Student: The target is a DUF433 domain-containing protein.

Target sequence: MNAKLVESLVQAIESLPPEDYALFQEQLATRSVQKTPGVCGGHARIRSTRIPIWTLISLQHQGADDNELLHNFPGLTPSDLTVARAYYASHAEEIDSAIADIHDSEVPGEEEKTSQILTITQN

Starting minibinder: SKIMKRLFIMMAKMIRKTKNPKVADEYIEDFLTLYSESQGISLESPQVLAARKELERVKKETLN

A model of the two together, with the target as the first chain:
């Protein structure tokens, strides 16, 4: 943790004129979701993590609550989940399409086989 | 975990869908990185190596 750097950034941000503060907020929001070729298949991801928004939404649709997501993805914060839901609300077609593509490739028995593999590897 | 199992299944489906071995490799590395971080274990741990072998098998089957 670099508390000295963080403190300097806060002071700089607090010194911004109103127009520059608005620009800072806009640029920060834009960076909260990124699409990068070669990462996450180019799908929208949370900040610079390897966590696609479609993945979070799909897991929520399957019954995962916020606490489960935060526990299993240590790089996430509660505000990241808020960003993911807001992005989905304004980009539903994009996210729903990504989720639907996965549904079309189901293989019978895969869930039980995966459970066996991950259970063994977790022991 | 239940979440990592579901993520594994979703990545396996993406690998089957893509037909491009480079993209399949990207999905494999994305999952393994997340799994390693989620469990606090190295990419070379037995757990991660086993998951890698299975996803590589899925890639092989899809490209034949």
């Amino acid at each position: 943790m670099n508390a000295k750097l963080v403190e300097s950034l806060v002071q700089a941000i607090e010194s911004l004129p109103p127009e520059d503060y608005a620009l800072f907020q806009e640029q920060l929001a834009t960076r909260s979701v990124q699409k990068t070729p070669g990462v996450c298949g180019g799908h929208a991801r949370i900040r610079s993590t390897r966590i696609p928004i479609w993945t979070l939404i799909s897991l929520q649709h399957q019954g995962a609550d916020d606490n489960e997501l935060l526990h299993n993805f240590p790089g996430l914060t509660p505000s990241d989940l808020t960003v993911a839901r807001a992005y989905y609300a304004s980009h539903a077609e994009e996210i729903d399409s990504a989720i639907a593509d996965i549904h079309d490739s189901e293989v019978p028995g895969e869930e039980e086989k995966t459970s066996q593999i991950l259970t063994i590897t977790q022991n | 975990s239940k979440i990592m199992k579901r993520l594994f299944i979703m990545m396996a489906k993406m690998i089957r869908k893509t037909k491009n071995p480079k993209v399949a490799d990207e999905y494999i590395e994305d999952f393994l990185t997340l799994y390693s971080e989620s469990q606090g274990i190295s990419l070379e741990s037995p757990q991660v190596l086993a998951a890698r072998k299975e996803l590589e098998r899925v890639k092989k089957e899809t490209l034949n």

Every structure and effect discussed here comes from computational prediction, and none is measured.

The first round makes I3->N and M4->L in the binder's first helix, where both original residues rest against target N72 and F73. Is that favourable or unfavourable for binding?

Tutor: Unfavourable, as predicted, so the starting design remains the template. Binder N3 hydrogen-bonds to target N72, L4 only grazes the target, and binder K5 loses its salt bridge to target E111. Reduced nonpolar contact may be the cost, though neither mutation can be singled out.

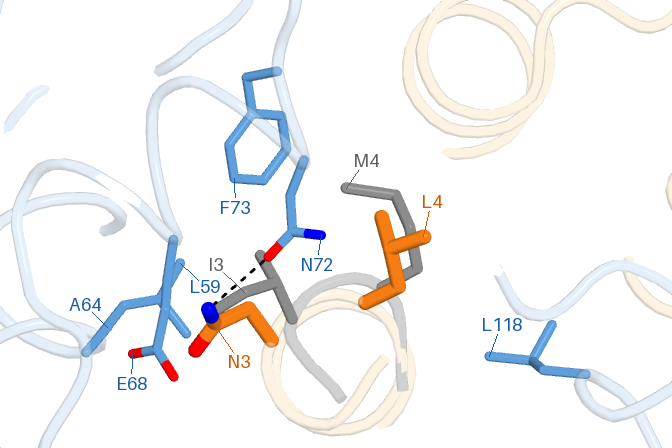
I3->N and M4->L near target N72 and F73, with old side chains in gray, new ones in orange and target residues in blue. Only one of the repeated predictions is pictured each time, with dashes for its possible hydrogen bonds; a bond that most other predictions lack is treated as absent in the text.

Student: Binder S38, in the second helix, hydrogen-bonds to the backbone of target N72. Does S38->R weaken or strengthen the grip?

Tutor: It weakens the predicted grip and is dropped. The arginine hydrogen-bonds to target H71 and N72, while binder I3 and M4 leave target F73 and binder Y27 leaves target G41. The contacts alone do not explain why that trade comes out badly.

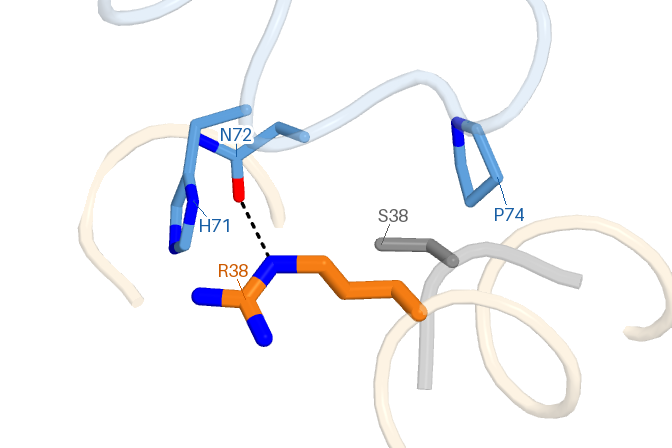
S38->R beside target H71, N72 and P74.

Student: In the third helix, binder A50 lies against target T121. Does the A50->V variant lose or gain affinity?

Tutor: Neither, by the prediction, and the template stands. Valine meets target I117 and binder F31 reaches target L118, while binder Q47 loses its hydrogen bond to target T121. These small changes may cancel.

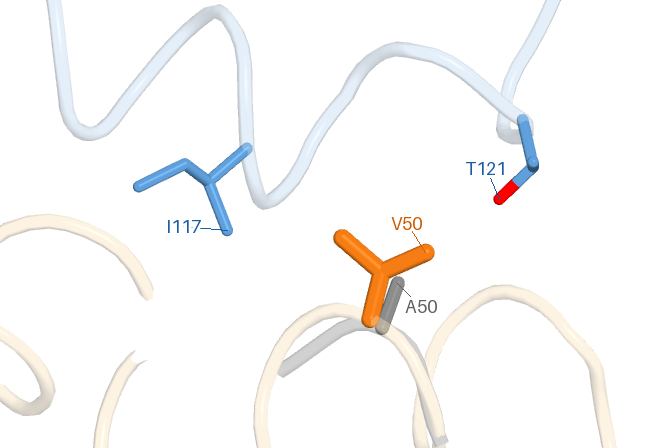
A50->V with target I117 and T121.

Student: Binder D30, in the second helix, touches target C40, hydrogen-bonds to its backbone and forms a salt bridge with target R50. Is D30->T favourable or unfavourable?

Tutor: Strongly favourable in the prediction, and it becomes the template. Threonine stays against target C40 but gives up both polar interactions. Nearby, binder E26 gains a hydrogen bond to the backbone of target G41, and binder Y27 meets target C40. A small neutral side chain probably sits against this loop more easily than a carboxylate, which is costly to strip of water.

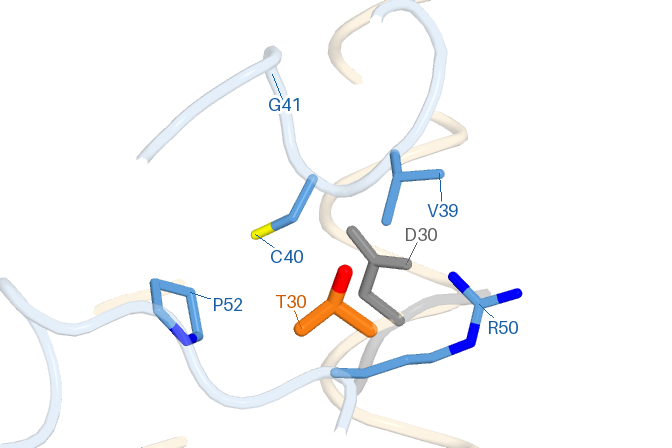
D30->T among target C40, G41, R50 and P52.

Student: Next come E26->V, E37->R and E54->R. Binder E26 touches target G38 and C40 besides bonding to G41, E37 grazes target P74, and E54 leans on target I117. Is the grip weaker or stronger?

Tutor: Far weaker, as modelled, so none is kept. The binder has no reliable placement, leaving no new contacts to interpret. Losing the loop hydrogen bond or putting arginine near target K113 could contribute.

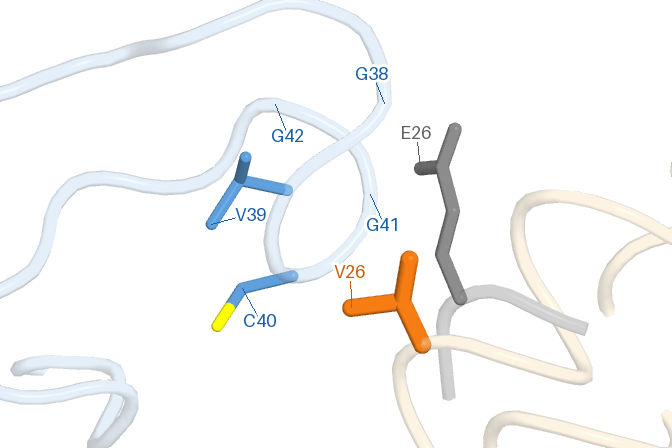
E26->V at the target loop from G38 to G42.

Student: What about L7->Q, E37->L and E54->D? Binder L7 sits against target F73, with E37 and E54 placed as before. Is affinity lost or gained?

Tutor: A great deal of predicted affinity is lost, and the template is unchanged. Again the binding geometry is uncertain. A polar glutamine may suit target F73 poorly, but the three effects cannot be separated.

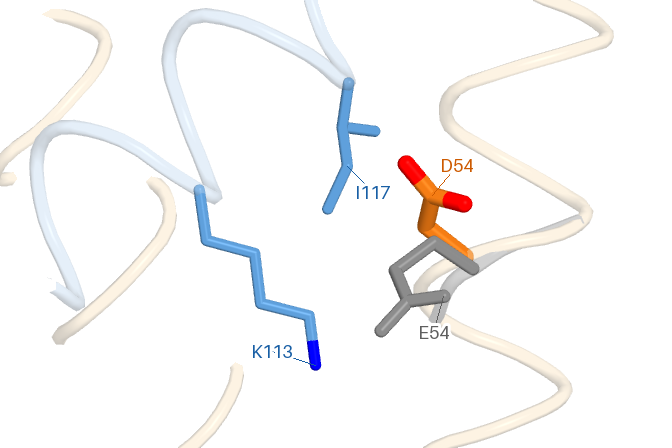
E54->D near target K113 and I117, with the variant laid onto the earlier design's pose.

Student: In the first helix, binder M11 skims target W54 and T55, and M14 contacts target H43, W54 and I102. Are M11->Y and M14->K together favourable or unfavourable?

Tutor: Favourable by the prediction, and both enter the template. Y11 lies against target W54 and hydrogen-bonds to T55. K14 keeps contact with target W54 and I102, adding a salt bridge to D101 and a hydrogen bond to the A98 backbone. Both residues have a nonpolar body and a polar tip, which plausibly suits this mixed surface.

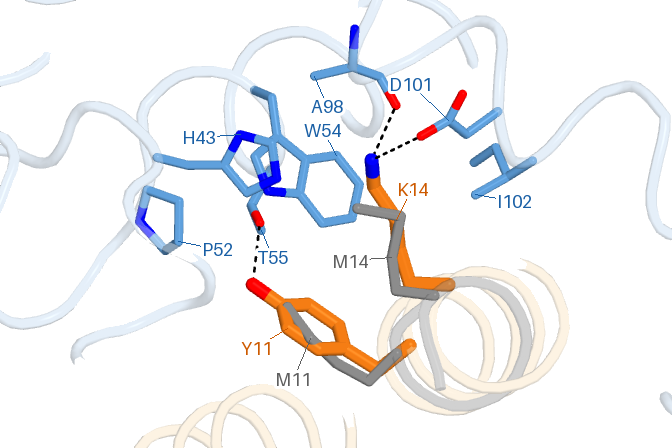
M11->Y and M14->K around target W54, T55, A98, D101 and I102.

Student: The next round combines R6->K, Y11->F and K14->M. Binder R6 only brushes target L59 and Q62, and the other two make the contacts you just described. Does the grip weaken or strengthen?

Tutor: The modelled grip weakens, so the template holds. K6 hydrogen-bonds to the backbone of target Q62. F11 and M14 still touch target W54, but the polar links to target T55, A98 and D101 disappear. That suggests at least one of those polar tips matters.

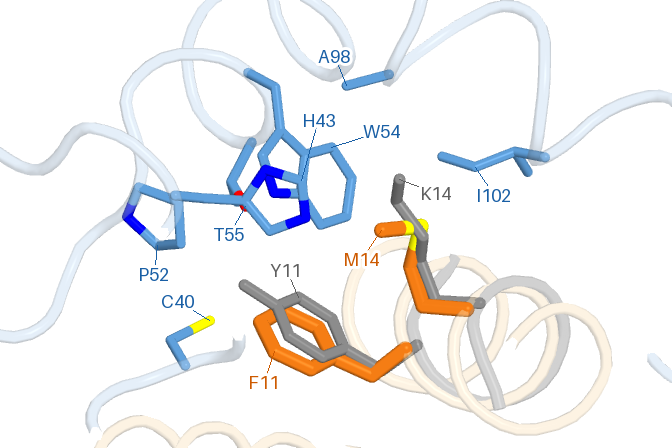
Y11->F and K14->M near target H43, P52, W54 and T55.

Student: Binder L7 touches target F73, I9 touches target E110, E111 and T114, and E54 now pairs with target K113 while resting on I117. Do L7->V, I9->L and E54->A lose or gain affinity?

Tutor: Predicted affinity is about level, and they are not adopted. V7 shifts to target L59, L9 retains target T114, and A54 retains target I117. Other nonpolar shapes seem tolerated here, and the salt bridge to target K113 looks dispensable.

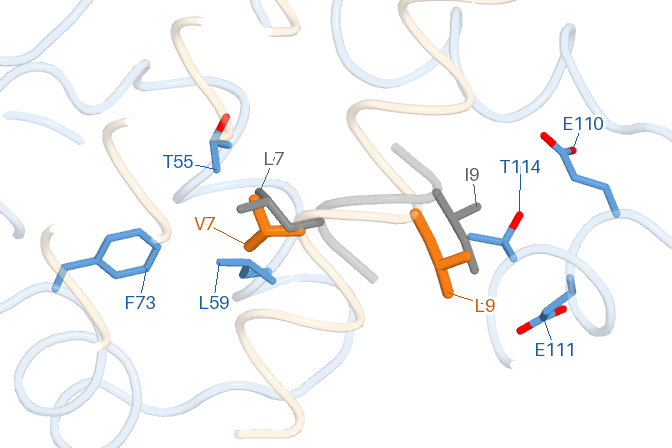
L7->V and I9->L with target L59, F73, E110, E111 and T114.

Student: Now take V23->A, E26->I and E54->Q. Binder V23 grazes target G41, E26 touches target G38 and bonds to the G41 backbone, and E54 meets target K113 and I117. Favourable or unfavourable?

Tutor: Unfavourable, as computed, and all are discarded. A23 has no lasting contact, I26 touches target C40 without the hydrogen bond, and Q54 keeps only target I117. Binder Y27 and T30 also lose target H43 and C40, respectively. Since the previous round tolerates losing the salt bridge, disturbed loop contacts are the likelier cause.

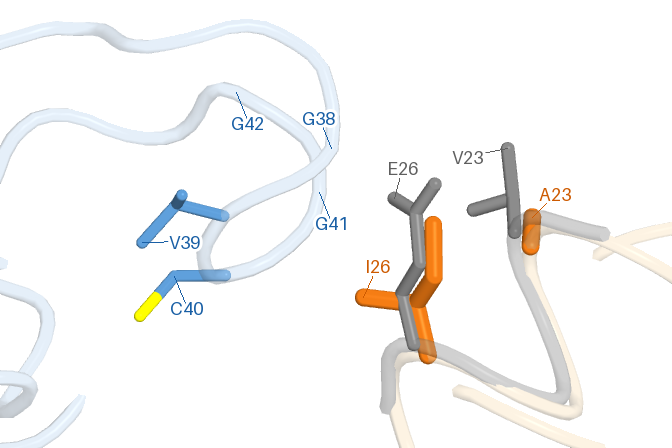
V23->A and E26->I beside target G38, C40 and G41.

Student: Does R6->K alone, replacing that light contact with target L59 and Q62, weaken or strengthen the grip?

Tutor: Neither; the predicted grip is essentially unchanged, and the template keeps R6. Lysine settles against both target residues and bonds to the Q62 backbone, with no evident benefit. This points to Y11->F, K14->M or both as the source of their round's loss.

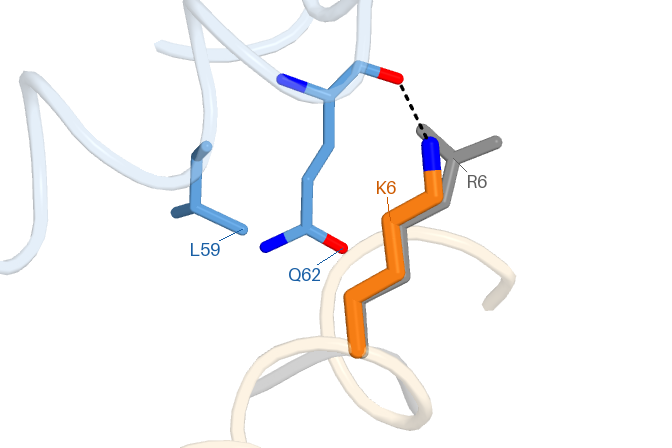
R6->K next to target L59 and Q62.

Student: Binder F8 lies on target T114 and L118, while K14 engages target W54, A98, D101 and I102. With F8->V and K14->W, is affinity lost or gained?

Tutor: Predicted affinity falls sharply, so the pair is rejected. V8 touches target I117, L118 and T121. W14 touches target H43, W54 and I102, but lacks the lysine's salt bridge and hydrogen bond. That loss, the tryptophan's bulk or the missing ring at binder position 8 could each play a part.

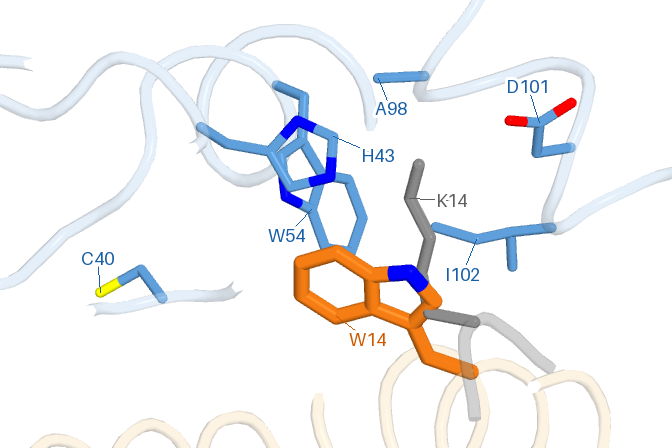
K14->W among target H43, W54, D101 and I102.

Student: Consider R6->K, A12->L and S38->R together. Binder R6 brushes target L59 and Q62, A12 scarcely reaches target E110, and S38 bonds to the backbone of target N72. Favourable or unfavourable?

Tutor: Favourable in the prediction, and all three join the template. K6 bonds to the backbone of target Q62, L12 rests on target E110, and R38 hydrogen-bonds to target H71 and N72. Binder I3 and M4 again leave target F73. Alone, R6->K is neutral and S38->R hurts an earlier template, so leucine's longer reach is a tempting explanation. However, A12->L is not isolated, and the combination may be what matters.

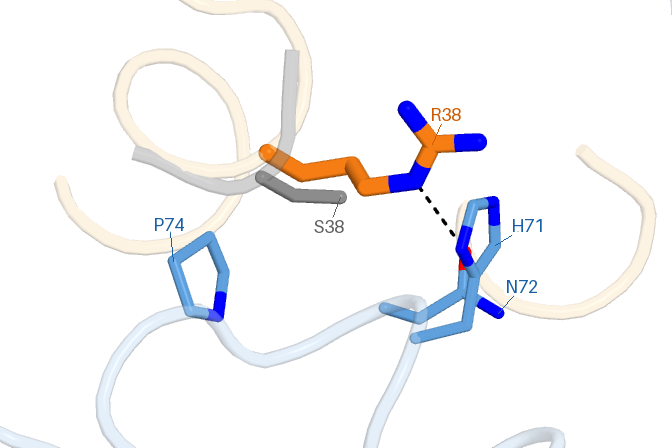
S38->R with target H71, N72 and P74.

Student: Binder M10 spreads over target W54, T55, S58, L59 and I102. Does M10->S weaken or strengthen the grip?

Tutor: The computed grip hardly changes, and M10 stays. Serine retains only target W54 and I102. The contacts do not explain why shedding so much packing costs so little.

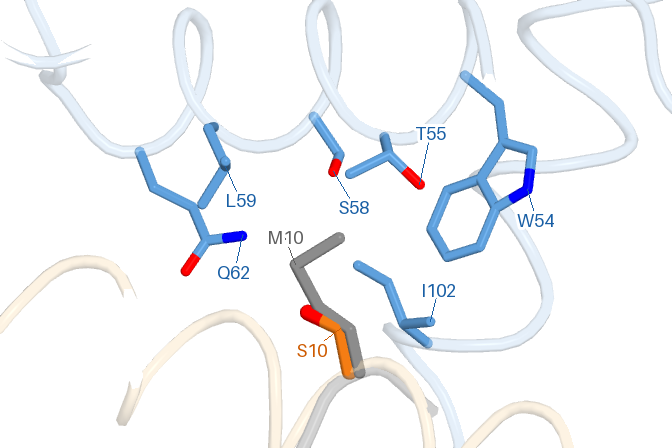
M10->S facing target W54, T55, S58, L59 and I102.

Student: Binder K14 pairs with target D101 beside W54 and I102, and E26 bonds to the backbone of target G41. Does a variant with K14->E and E26->H lose or gain affinity?

Tutor: It is predicted to lose heavily and is set aside. E14 keeps only target I102, H26 moves to target C40 and R50, and binder Y27 loses its hydrogen bond to target H43. A negative charge near target D101 is probably unwelcome, though the rearranged loop contacts may share the blame.

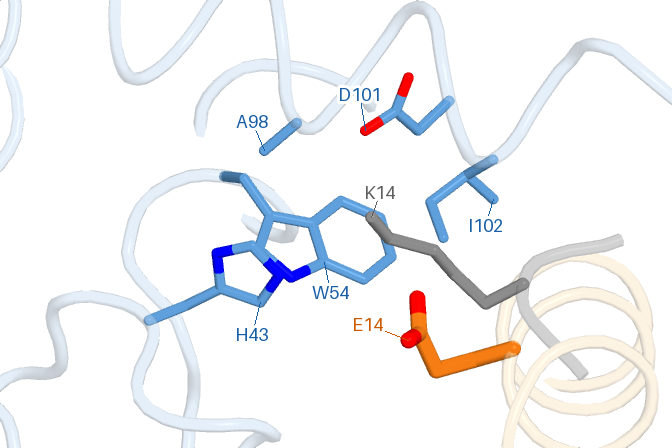
K14->E near target W54, A98, D101 and I102.

Student: Binder K5 runs along target T114 and S115, hydrogen-bonding to the latter. Is K5->S favourable or unfavourable?

Tutor: Neither; it looks neutral in the prediction and is not carried forward. Serine makes only glancing contact, while binder M4 regains target N72. The lysine's interactions apparently add little.

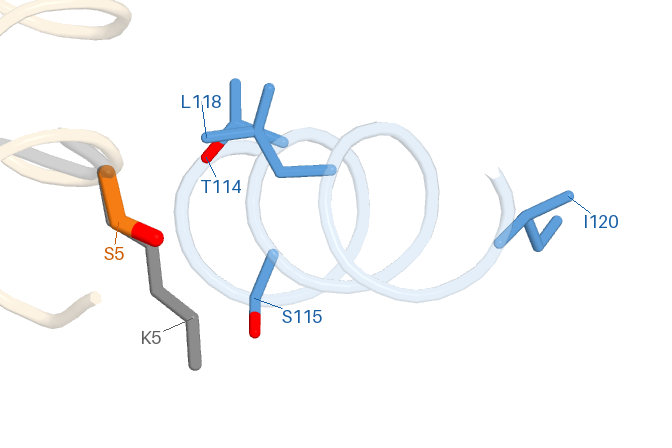
K5->S beside target T114, S115 and L118.

Student: In the template, M4 just skims target N72 and L118. Does M4->F loosen or tighten the grip?

Tutor: The modelled grip is much the same, so M4 remains. The ring reaches target N72 and I120, and binder Y35 and Q39 bond to the backbone of target T119. These additions may be too peripheral to matter.

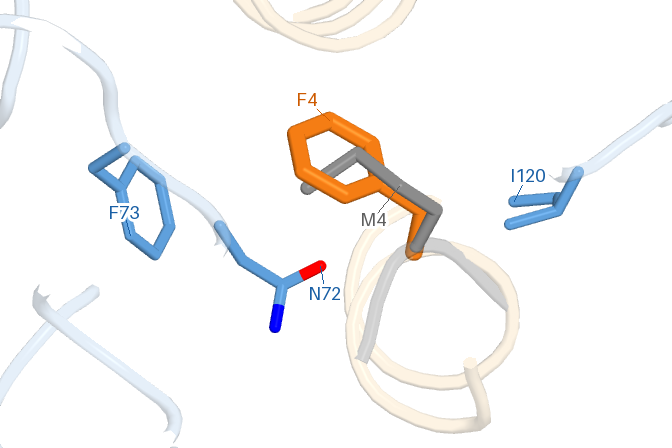
M4->F with target N72, F73 and I120.

Student: Binder T33, in the second helix, rests against target R50. Does T33->E lose or gain affinity?

Tutor: Neither gain nor loss is predicted, and T33 is retained. Glutamate keeps the contact and adds a salt bridge to target R50, whose benefit may be offset by pulling both charges away from water.

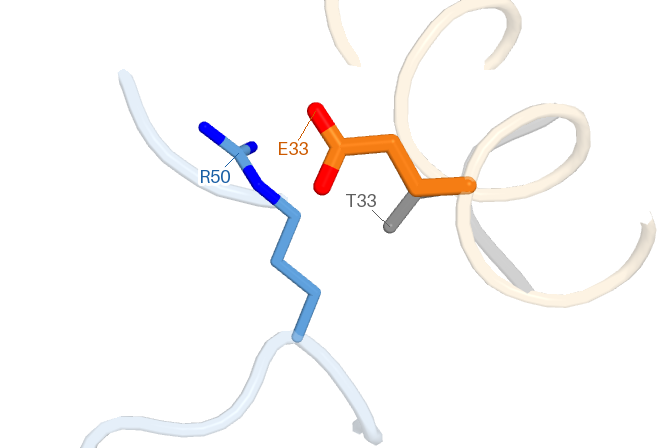
T33->E next to target R50.

Student: Which design is best overall?

Tutor: The template carrying R6->K, M11->Y, A12->L, M14->K, D30->T and S38->R. It is predicted to bind far better than the start, with a confidently modelled interface.

Its sequence: SKIMKKLFIMYLKKIRKTKNPKVADEYIETFLTLYSERQGISLESPQVLAARKELERVKKETLN

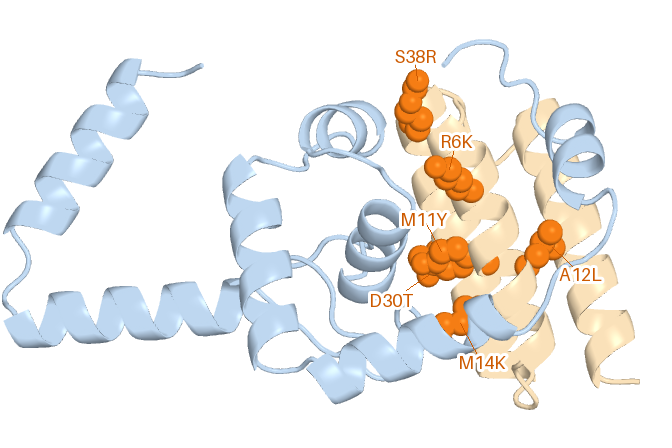
The final complex, with the target in pale blue, the binder in pale orange and side chains that differ from the start as orange spheres.

Student: What does this target want from a binder?

Tutor: The predictions most clearly favour neutral threonine over aspartate at binder position 30, against target C40. Nearby, they favour keeping binder E26 bonded to the backbone of target G41, although its replacements all come with other mutations.

Around target W54, they favour nonpolar side chains with polar tips: tyrosine at binder position 11 reaching target T55, and lysine at 14 reaching target A98 and D101. Binder K6, L12 and R38 are favoured as a set. Keeping binder position 7 nonpolar and position 8 aromatic looks prudent, on less direct evidence.

Variants with glutamate or tryptophan at binder position 14 are predicted to fare very badly, as are those replacing E37 and E54 along with L7 or E26. The single mutations at binder positions 4, 5, 10, 33 and 50 make little predicted difference, so avoid treating an extra contact or salt bridge as a gain in itself.